# Designing a minibinder against a LytTR family regulator

The target is a LytTR family transcriptional regulator from Eubacteriales, possibly a single domain of it: MLSHQLFQCPVFRKASAVSNIQPVFINTDLKLDVNTMRFVRDLLLEYPAGRRMPIRSGRQTVFVNPHSILYVQSQRNRTELVCVDRVISCNIPIGKLAKQLPETFYPLHRDYLVNTLYVLAIRRFEAELISGICIPIPVLTYQQAKQDLQKLIKGE

The starting design is a 64-residue minibinder with three helices: EEEEAELLREFLEEIRKSDSPNEDFLVLIALIVNEHFRYNGPNRKSIEEFAEQLEREFEELFKQ

Predicted complex (target, then binder):
Amino acid sequence: MLSHQLFQCPVFRKASAVSNIQPVFINTDLKLDVNTMRFVRDLLLEYPAGRRMPIRSGRQTVFVNPHSILYVQSQRNRTELVCVDRVISCNIPIGKLAKQLPETFYPLHRDYLVNTLYVLAIRRFEAELISGICIPIPVLTYQQAKQDLQKLIKGE
Amino acid sequence: EEEEAELLREFLEEIRKSDSPNEDFLVLIALIVNEHFRYNGPNRKSIEEFAEQLEREFEELFKQ
């Protein structure tokens, strides 16, 4: 079960009480609109095997689909790419990564670059991602970040 | 028409052919789940159950 891997990794370790969602979603093939399916397909096809980003991590080079990255965090001389199934450490400054990553990434905080594809909710002074992790939003930039995120998510 | 089913089938075949099919499959699931629950007060267990149901349905399509 690949979904168990998604929710058993450190990124997806949170769970909450069940609601009766199954009837709404029962025929996902029939309920998913064509535009949503094409959007997801185009995202995954943007980075096929030969076009993945090479990231030097320790002694290895890891090839990463940028659309698998939930967020990037910076810690002094270390940058971590937190992905759906793994965390990749590198020494690339977060500002340099921001220039290489797709336009869905937003600099929510000096130390955080969030992939807006995975923003589930914008709460007061934080953005909640699909994994349940919450990224802090500085008080002084909160209103601008909220407006920018709402445009990125709803405008396109 | 069955355009959605054909599109999904083609998509799953592209995922099978990728260098990292499990990672790409998780991305697919995560994106679909996020679009479904965006702006709803999230119920984390419902999110996990929805993701598991979606995976089962997609695996059945793989068998065909």

Binder helix 1 lies along target M37, R38 and R41. Helix 2 runs from target R52, S68 and R86, past V40, L117 and Y118, to I130, while helix 3 reaches E128 and the target's N-terminal stretch. All structures and binding effects here are a prediction model's estimates, presumably reasonable but not measured.

Each candidate adds mutations to the baseline, the best design so far. Mutated positions always belong to the binder.

## Helix 2 and the center of the site

Candidate 1 carries L31->E and is predicted to bind far more weakly. L31 sits against target V40, L117 and Y118, whereas the mutant cannot be placed reliably. The likely cause is the cost of stripping water from a carboxylate in a hydrophobic patch.

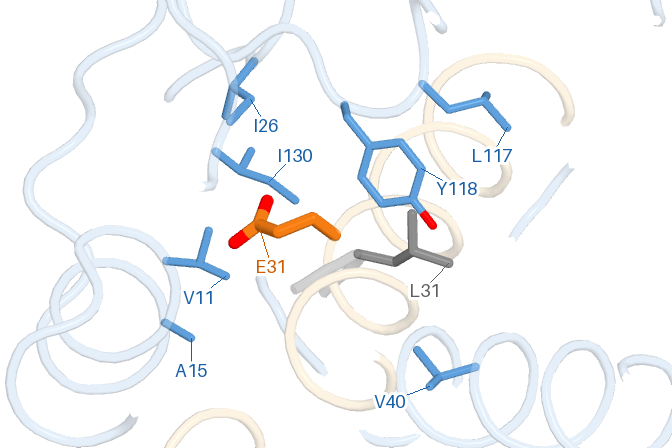
L31->E, with the old side chain in gray, the new one in orange, and target residues including V40, L117 and Y118 in blue. Only one of the repeated predictions is pictured each time, with dashes for its possible hydrogen bonds; some don't hold up in repeat predictions, and the text doesn't count them.

Candidate 2 combines L26->V, L31->Y and E57->P, and predicted affinity falls sharply. Originally, L26 touches target L2, V84 and D85, and E57 only grazes the target. No dependable complex emerges. Tyrosine may crowd the patch around L31, or proline may disrupt helix 3, but the effects cannot be separated.

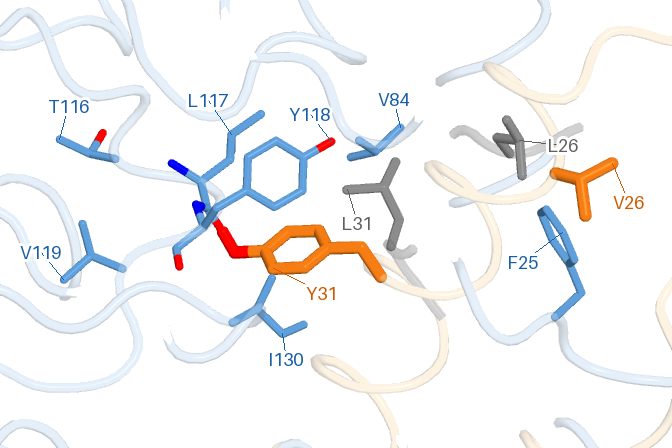
L31->Y and L26->V, with target V84, L117 and Y118.

Candidate 3, with E23->P, D24->T and F37->I, is predicted to be strongly deleterious. In the baseline, E23 hydrogen-bonds to target S68 and forms a salt bridge with R86, D24 pairs with R52, and F37 merely brushes L120. The mutant's position is uncertain, plausibly because both acids facing those arginines are gone.

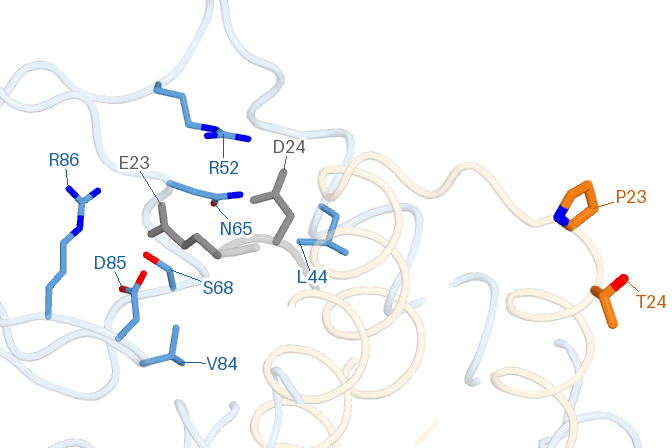
E23->P and D24->T overlaid on the baseline complex, with target R52, S68 and R86.

## The flanks of the site

Candidate 4 introduces N22->Y, F25->L and R44->Q, and underperforms in silico. Binder N22 and F25 rest on target L2, while R44 forms a salt bridge with E128 and a hydrogen bond to the I130 backbone. Glutamine cannot supply that charge, though without a trustworthy binding mode the cause stays open.

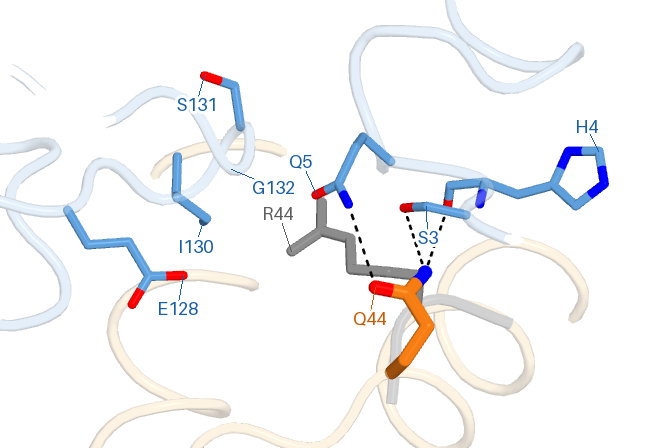
R44->Q, with target E128, I130 and S131.

In candidate 5, S20->R, R44->M and F50->H are predicted to impair binding, and placement is again unreliable. S20 hydrogen-bonds to target R52, so arginine here could bring like charges together. F50 has no consistent target partner. Both candidates that neutralize R44 do worse, which suggests that its charge matters without isolating it.

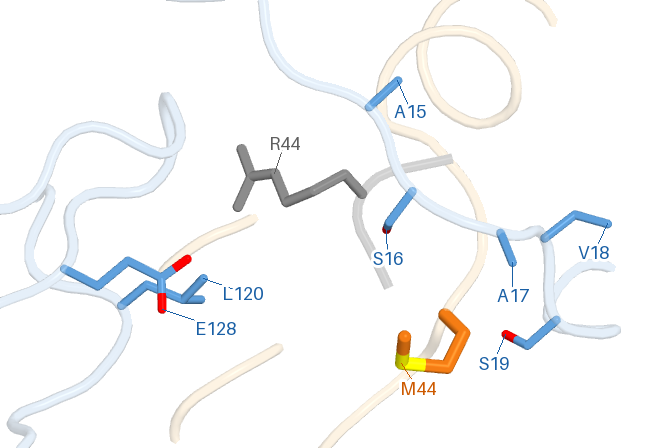
R44->M overlaid on the baseline complex, with target A15, L120 and E128.

Candidate 6 makes the single mutation L8->I and is predicted to bind more tightly. Position 8, in helix 1, trades target M37 for target L32, while binder I32 picks up M37. Moving the side-chain branch closer to the backbone may let these hydrophobic groups fit together better. This becomes the baseline.

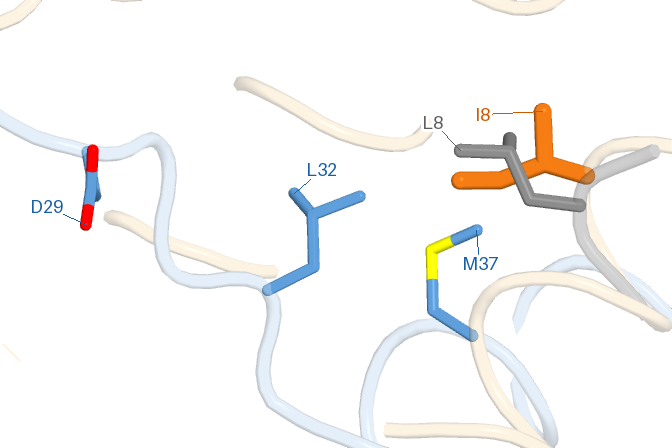
L8->I, with target D29, L32 and M37.

## Along the face of helix 2

With V27->W, candidate 7 is predicted to impair binding severely. V27 lies against target H67 and S68, and the tryptophan version finds no convincing placement. The large indole ring probably does not fit the space that valine occupies.

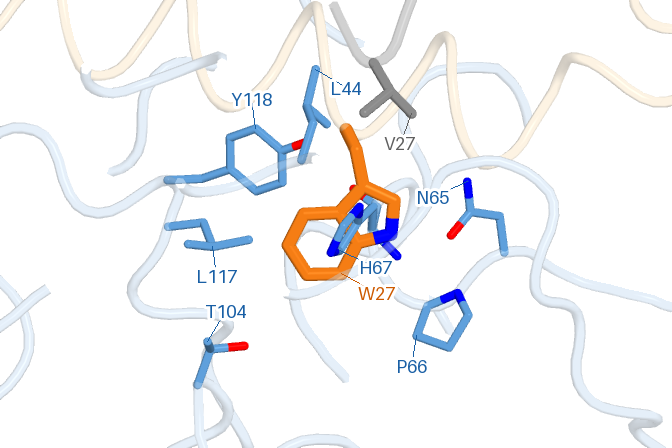
V27->W overlaid on the baseline complex, with target L44, N65 and H67.

Candidate 8 carries only E23->A, and predicted affinity falls steeply. In this baseline, E23 forms a salt bridge with target R52 and hydrogen-bonds to S68 and the N65 backbone. Alanine can do none of this, and the binding mode becomes uncertain. The glutamate's interactions appear to outweigh any repulsion from nearby target D85.

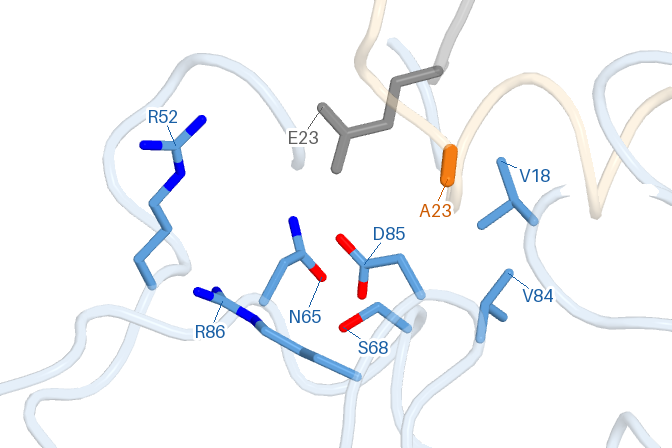
E23->A, with target R52, N65, S68 and D85.

Candidate 9 combines E23->L, D24->F and L54->F, and underperforms badly in silico, with no reliable complex. D24 only skims target N65 in the baseline, and L54 contacts target L30 and L32. Given candidate 8, losing the E23 carboxylate could suffice, so we learn little about either phenylalanine.

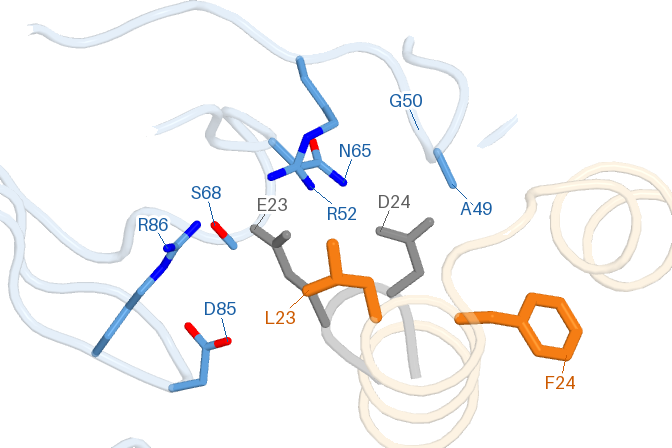
E23->L and D24->F overlaid on the baseline complex, with target R52, N65 and S68.

In candidate 10, V27->T, N34->T and E48->R are together predicted to be beneficial. T27, similar to valine in size, keeps target H67 and S68. T34 stays against Y118 and I130 but lacks asparagine's hydrogen bonds to the L117 and V119 backbone. Position 48 moves from target K14 to F7 and S16, and binder E3 loses V34 and its salt bridge with R38. These contacts do not readily explain the gain. All three mutations enter the baseline.

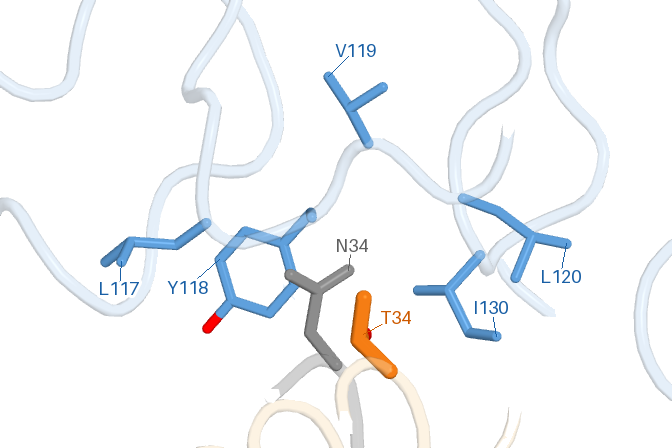
N34->T, with target L117, Y118, V119 and I130.

## Helix 1 and the surrounding contacts

Candidate 11 adds E14->I, L26->Q and E35->R, and predicted affinity rises sharply. Neither E14 nor E35 has a steady partner in the baseline. Now I14 covers target L44 and L45, R35 lies along T36 and F39, and position 26 switches from Q5 and L6 to V84 and D85.

The binder also shifts: E3 regains its contacts and L7 reaches target R38, while R48 and E55 lose contacts near the target's N-terminus. Burying more hydrophobic surface is a plausible benefit, but credit belongs to the whole set, which is carried forward.

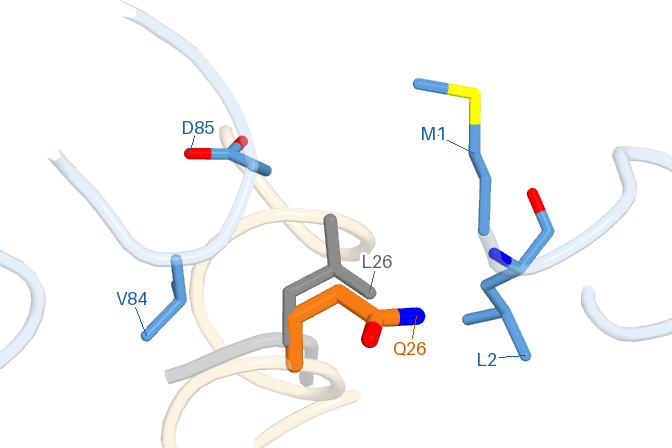
L26->Q with the old binder overlaid on the new pose, showing target V84 and D85.

Candidate 12, with E4->L, F11->Y and S18->D, is predicted to bind much more weakly and has no well-defined placement. E4 touches target V34, S18 hardly reaches R52, and F11 nestles among M37, V40, R41 and L44. A hydroxyl may be hard to accommodate in that largely hydrophobic setting, although the other mutations could contribute.

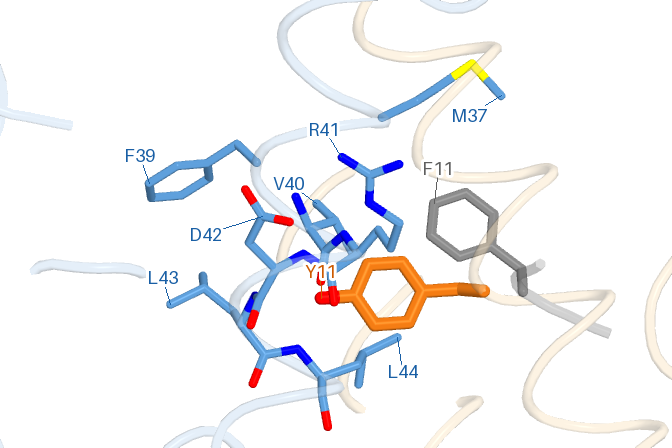
F11->Y overlaid on the baseline complex, with target M37, V40, R41 and L44.

For candidate 13, F25->A, R38->A and E55->F are predicted to be highly deleterious. Binder R38 hydrogen-bonds to the backbone of target T116, L117 and V119 and leans on I153, whereas alanine merely touches I130. Position 25 has no steady target contact either way, and F55 gains L6. The binder shifts, and I8, E10 and R16 lose contacts. Losing the arginine's hydrogen bonds is the likeliest cause, though it is not tested alone.

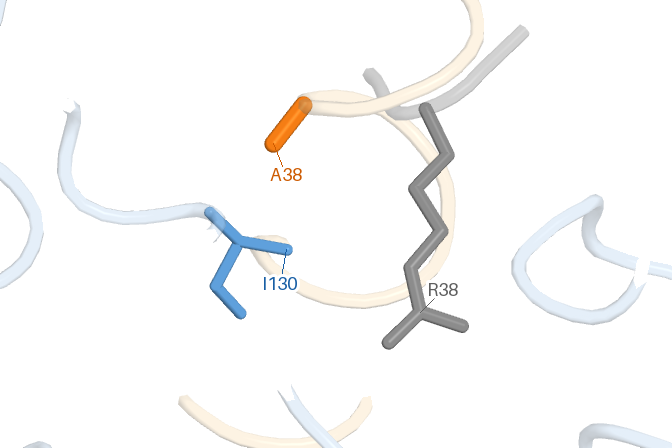
R38->A with the old binder overlaid on the new pose, showing target I130.

Candidate 14 makes L61->F and is predicted to impair binding. L61, near the end of helix 3, rests on target P23 and F25, but phenylalanine holds neither. Binder Q26 gains target Q8 and R16 loses F12. The rigid ring seems to suit this spot less well than leucine.

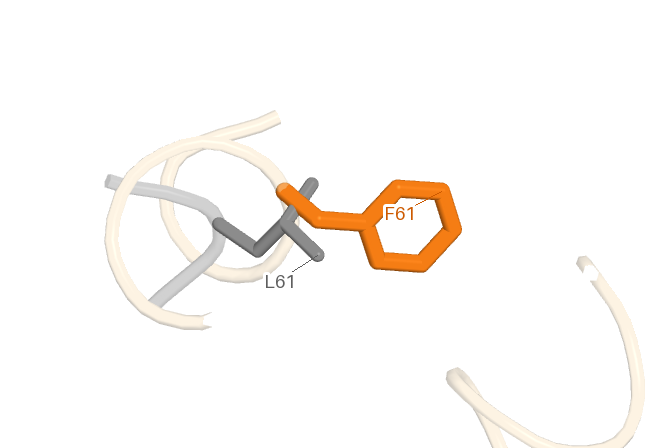
L61->F with the old binder overlaid on the new pose, and no target residue close enough to draw.

In candidate 15, E13->F is predicted to be neutral. Neither side chain engages the target consistently, so the added hydrophobic surface presumably goes unused. Binder R16 and L54 lose target F12 and L30, at no evident cost. The baseline stands.

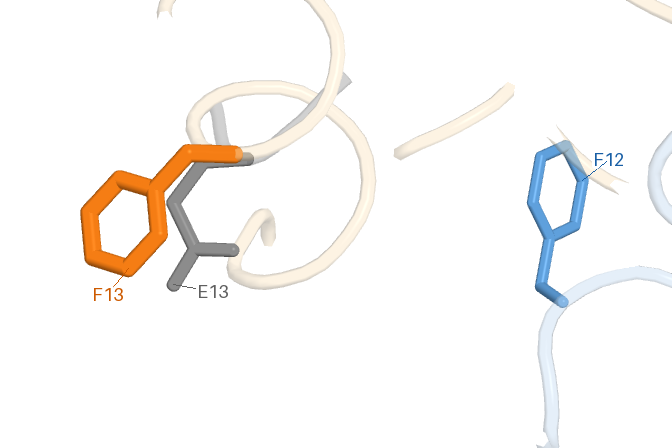
E13->F, with target F12.

Candidate 16, I15->V, leaves predicted affinity about the same. The shorter side chain exchanges target F7 for F12, perhaps an even trade, and R16 and L54 lose the same contacts again. The mutation is not kept.

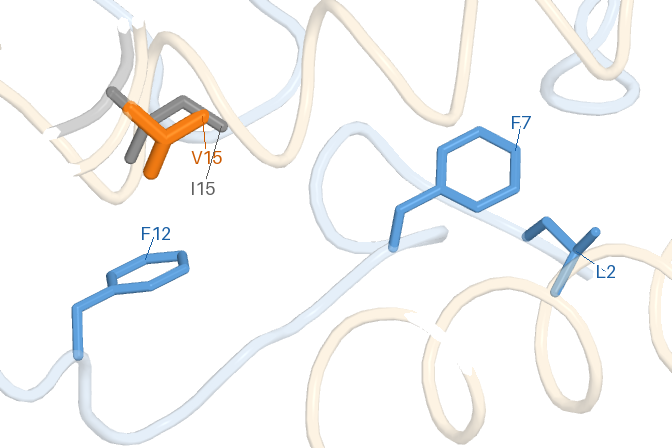
I15->V, with target L2, F7 and F12.

Candidate 17 combines L31->M, E59->F and F62->Y, and performs on a par with the baseline in silico. M31 keeps target V40, L43 and Y118 and swaps L117 for L44, consistent with this patch accepting a flexible hydrophobic chain. Previously at most grazing the target, positions 59 and 62 now both reach F12. F59 also touches P10, and Y62 hydrogen-bonds to the R13 backbone. Other contacts come and go, with no net predicted gain, so none of these mutations is kept.

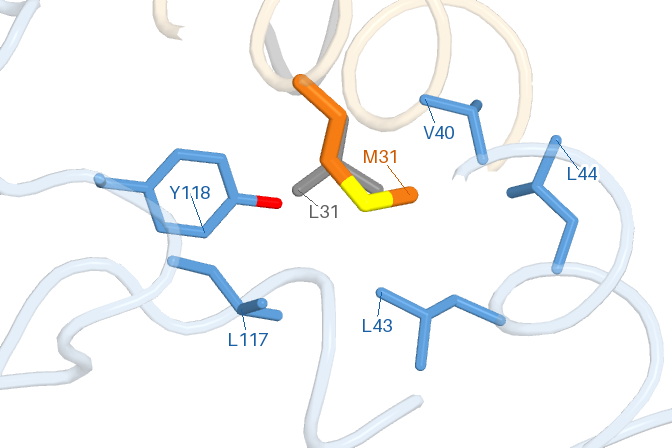
L31->M, with target V40, L43, L44, L117 and Y118.

## The interface as a whole

The best design is candidate 11, which carries L8->I, E14->I, L26->Q, V27->T, N34->T, E35->R and E48->R. It is predicted to bind far more tightly than the start, with a confidently modelled interface.

Its sequence is: EEEEAELIREFLEIIRKSDSPNEDFQTLIALIVTRHFRYNGPNRKSIREFAEQLEREFEELFKQ

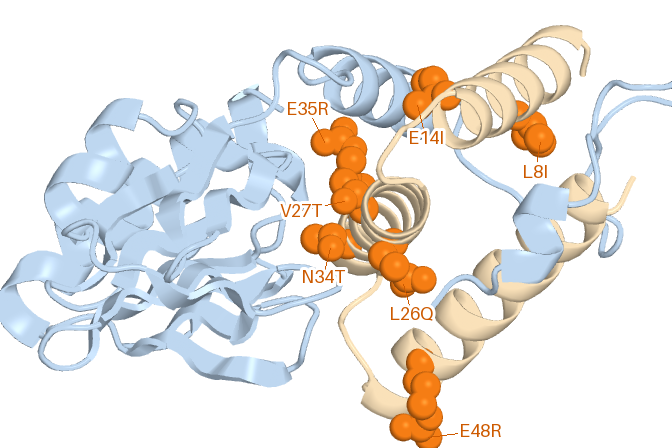
The final complex, with the target in pale blue, the binder in pale orange and side chains that differ from the start as orange spheres.

The predictions favor a hydrophobic center: leucine or methionine at binder position 31, against target V40, L43 and Y118, with F11 and I14 covering the neighboring surface around L44. At the flanks, they prefer isoleucine to leucine at position 8, and leucine to phenylalanine at 61. Position 27 suits a small side chain such as valine or threonine.

Around this center, they favor specific polar partners. The clearest is binder E23, facing target R52, S68 and R86. Binder R38, bonded to the backbone of T116, L117 and V119, and binder R44, paired with E128, also look worth keeping, though that evidence comes from combined mutations, as does the support for I14, Q26 and R35.

The predictions argue against an acid at position 31, a bulky ring at 27 and loss of the carboxylate at 23. Aromatic rings added at the periphery bring no predicted advantage in these candidates, even when they make new contacts.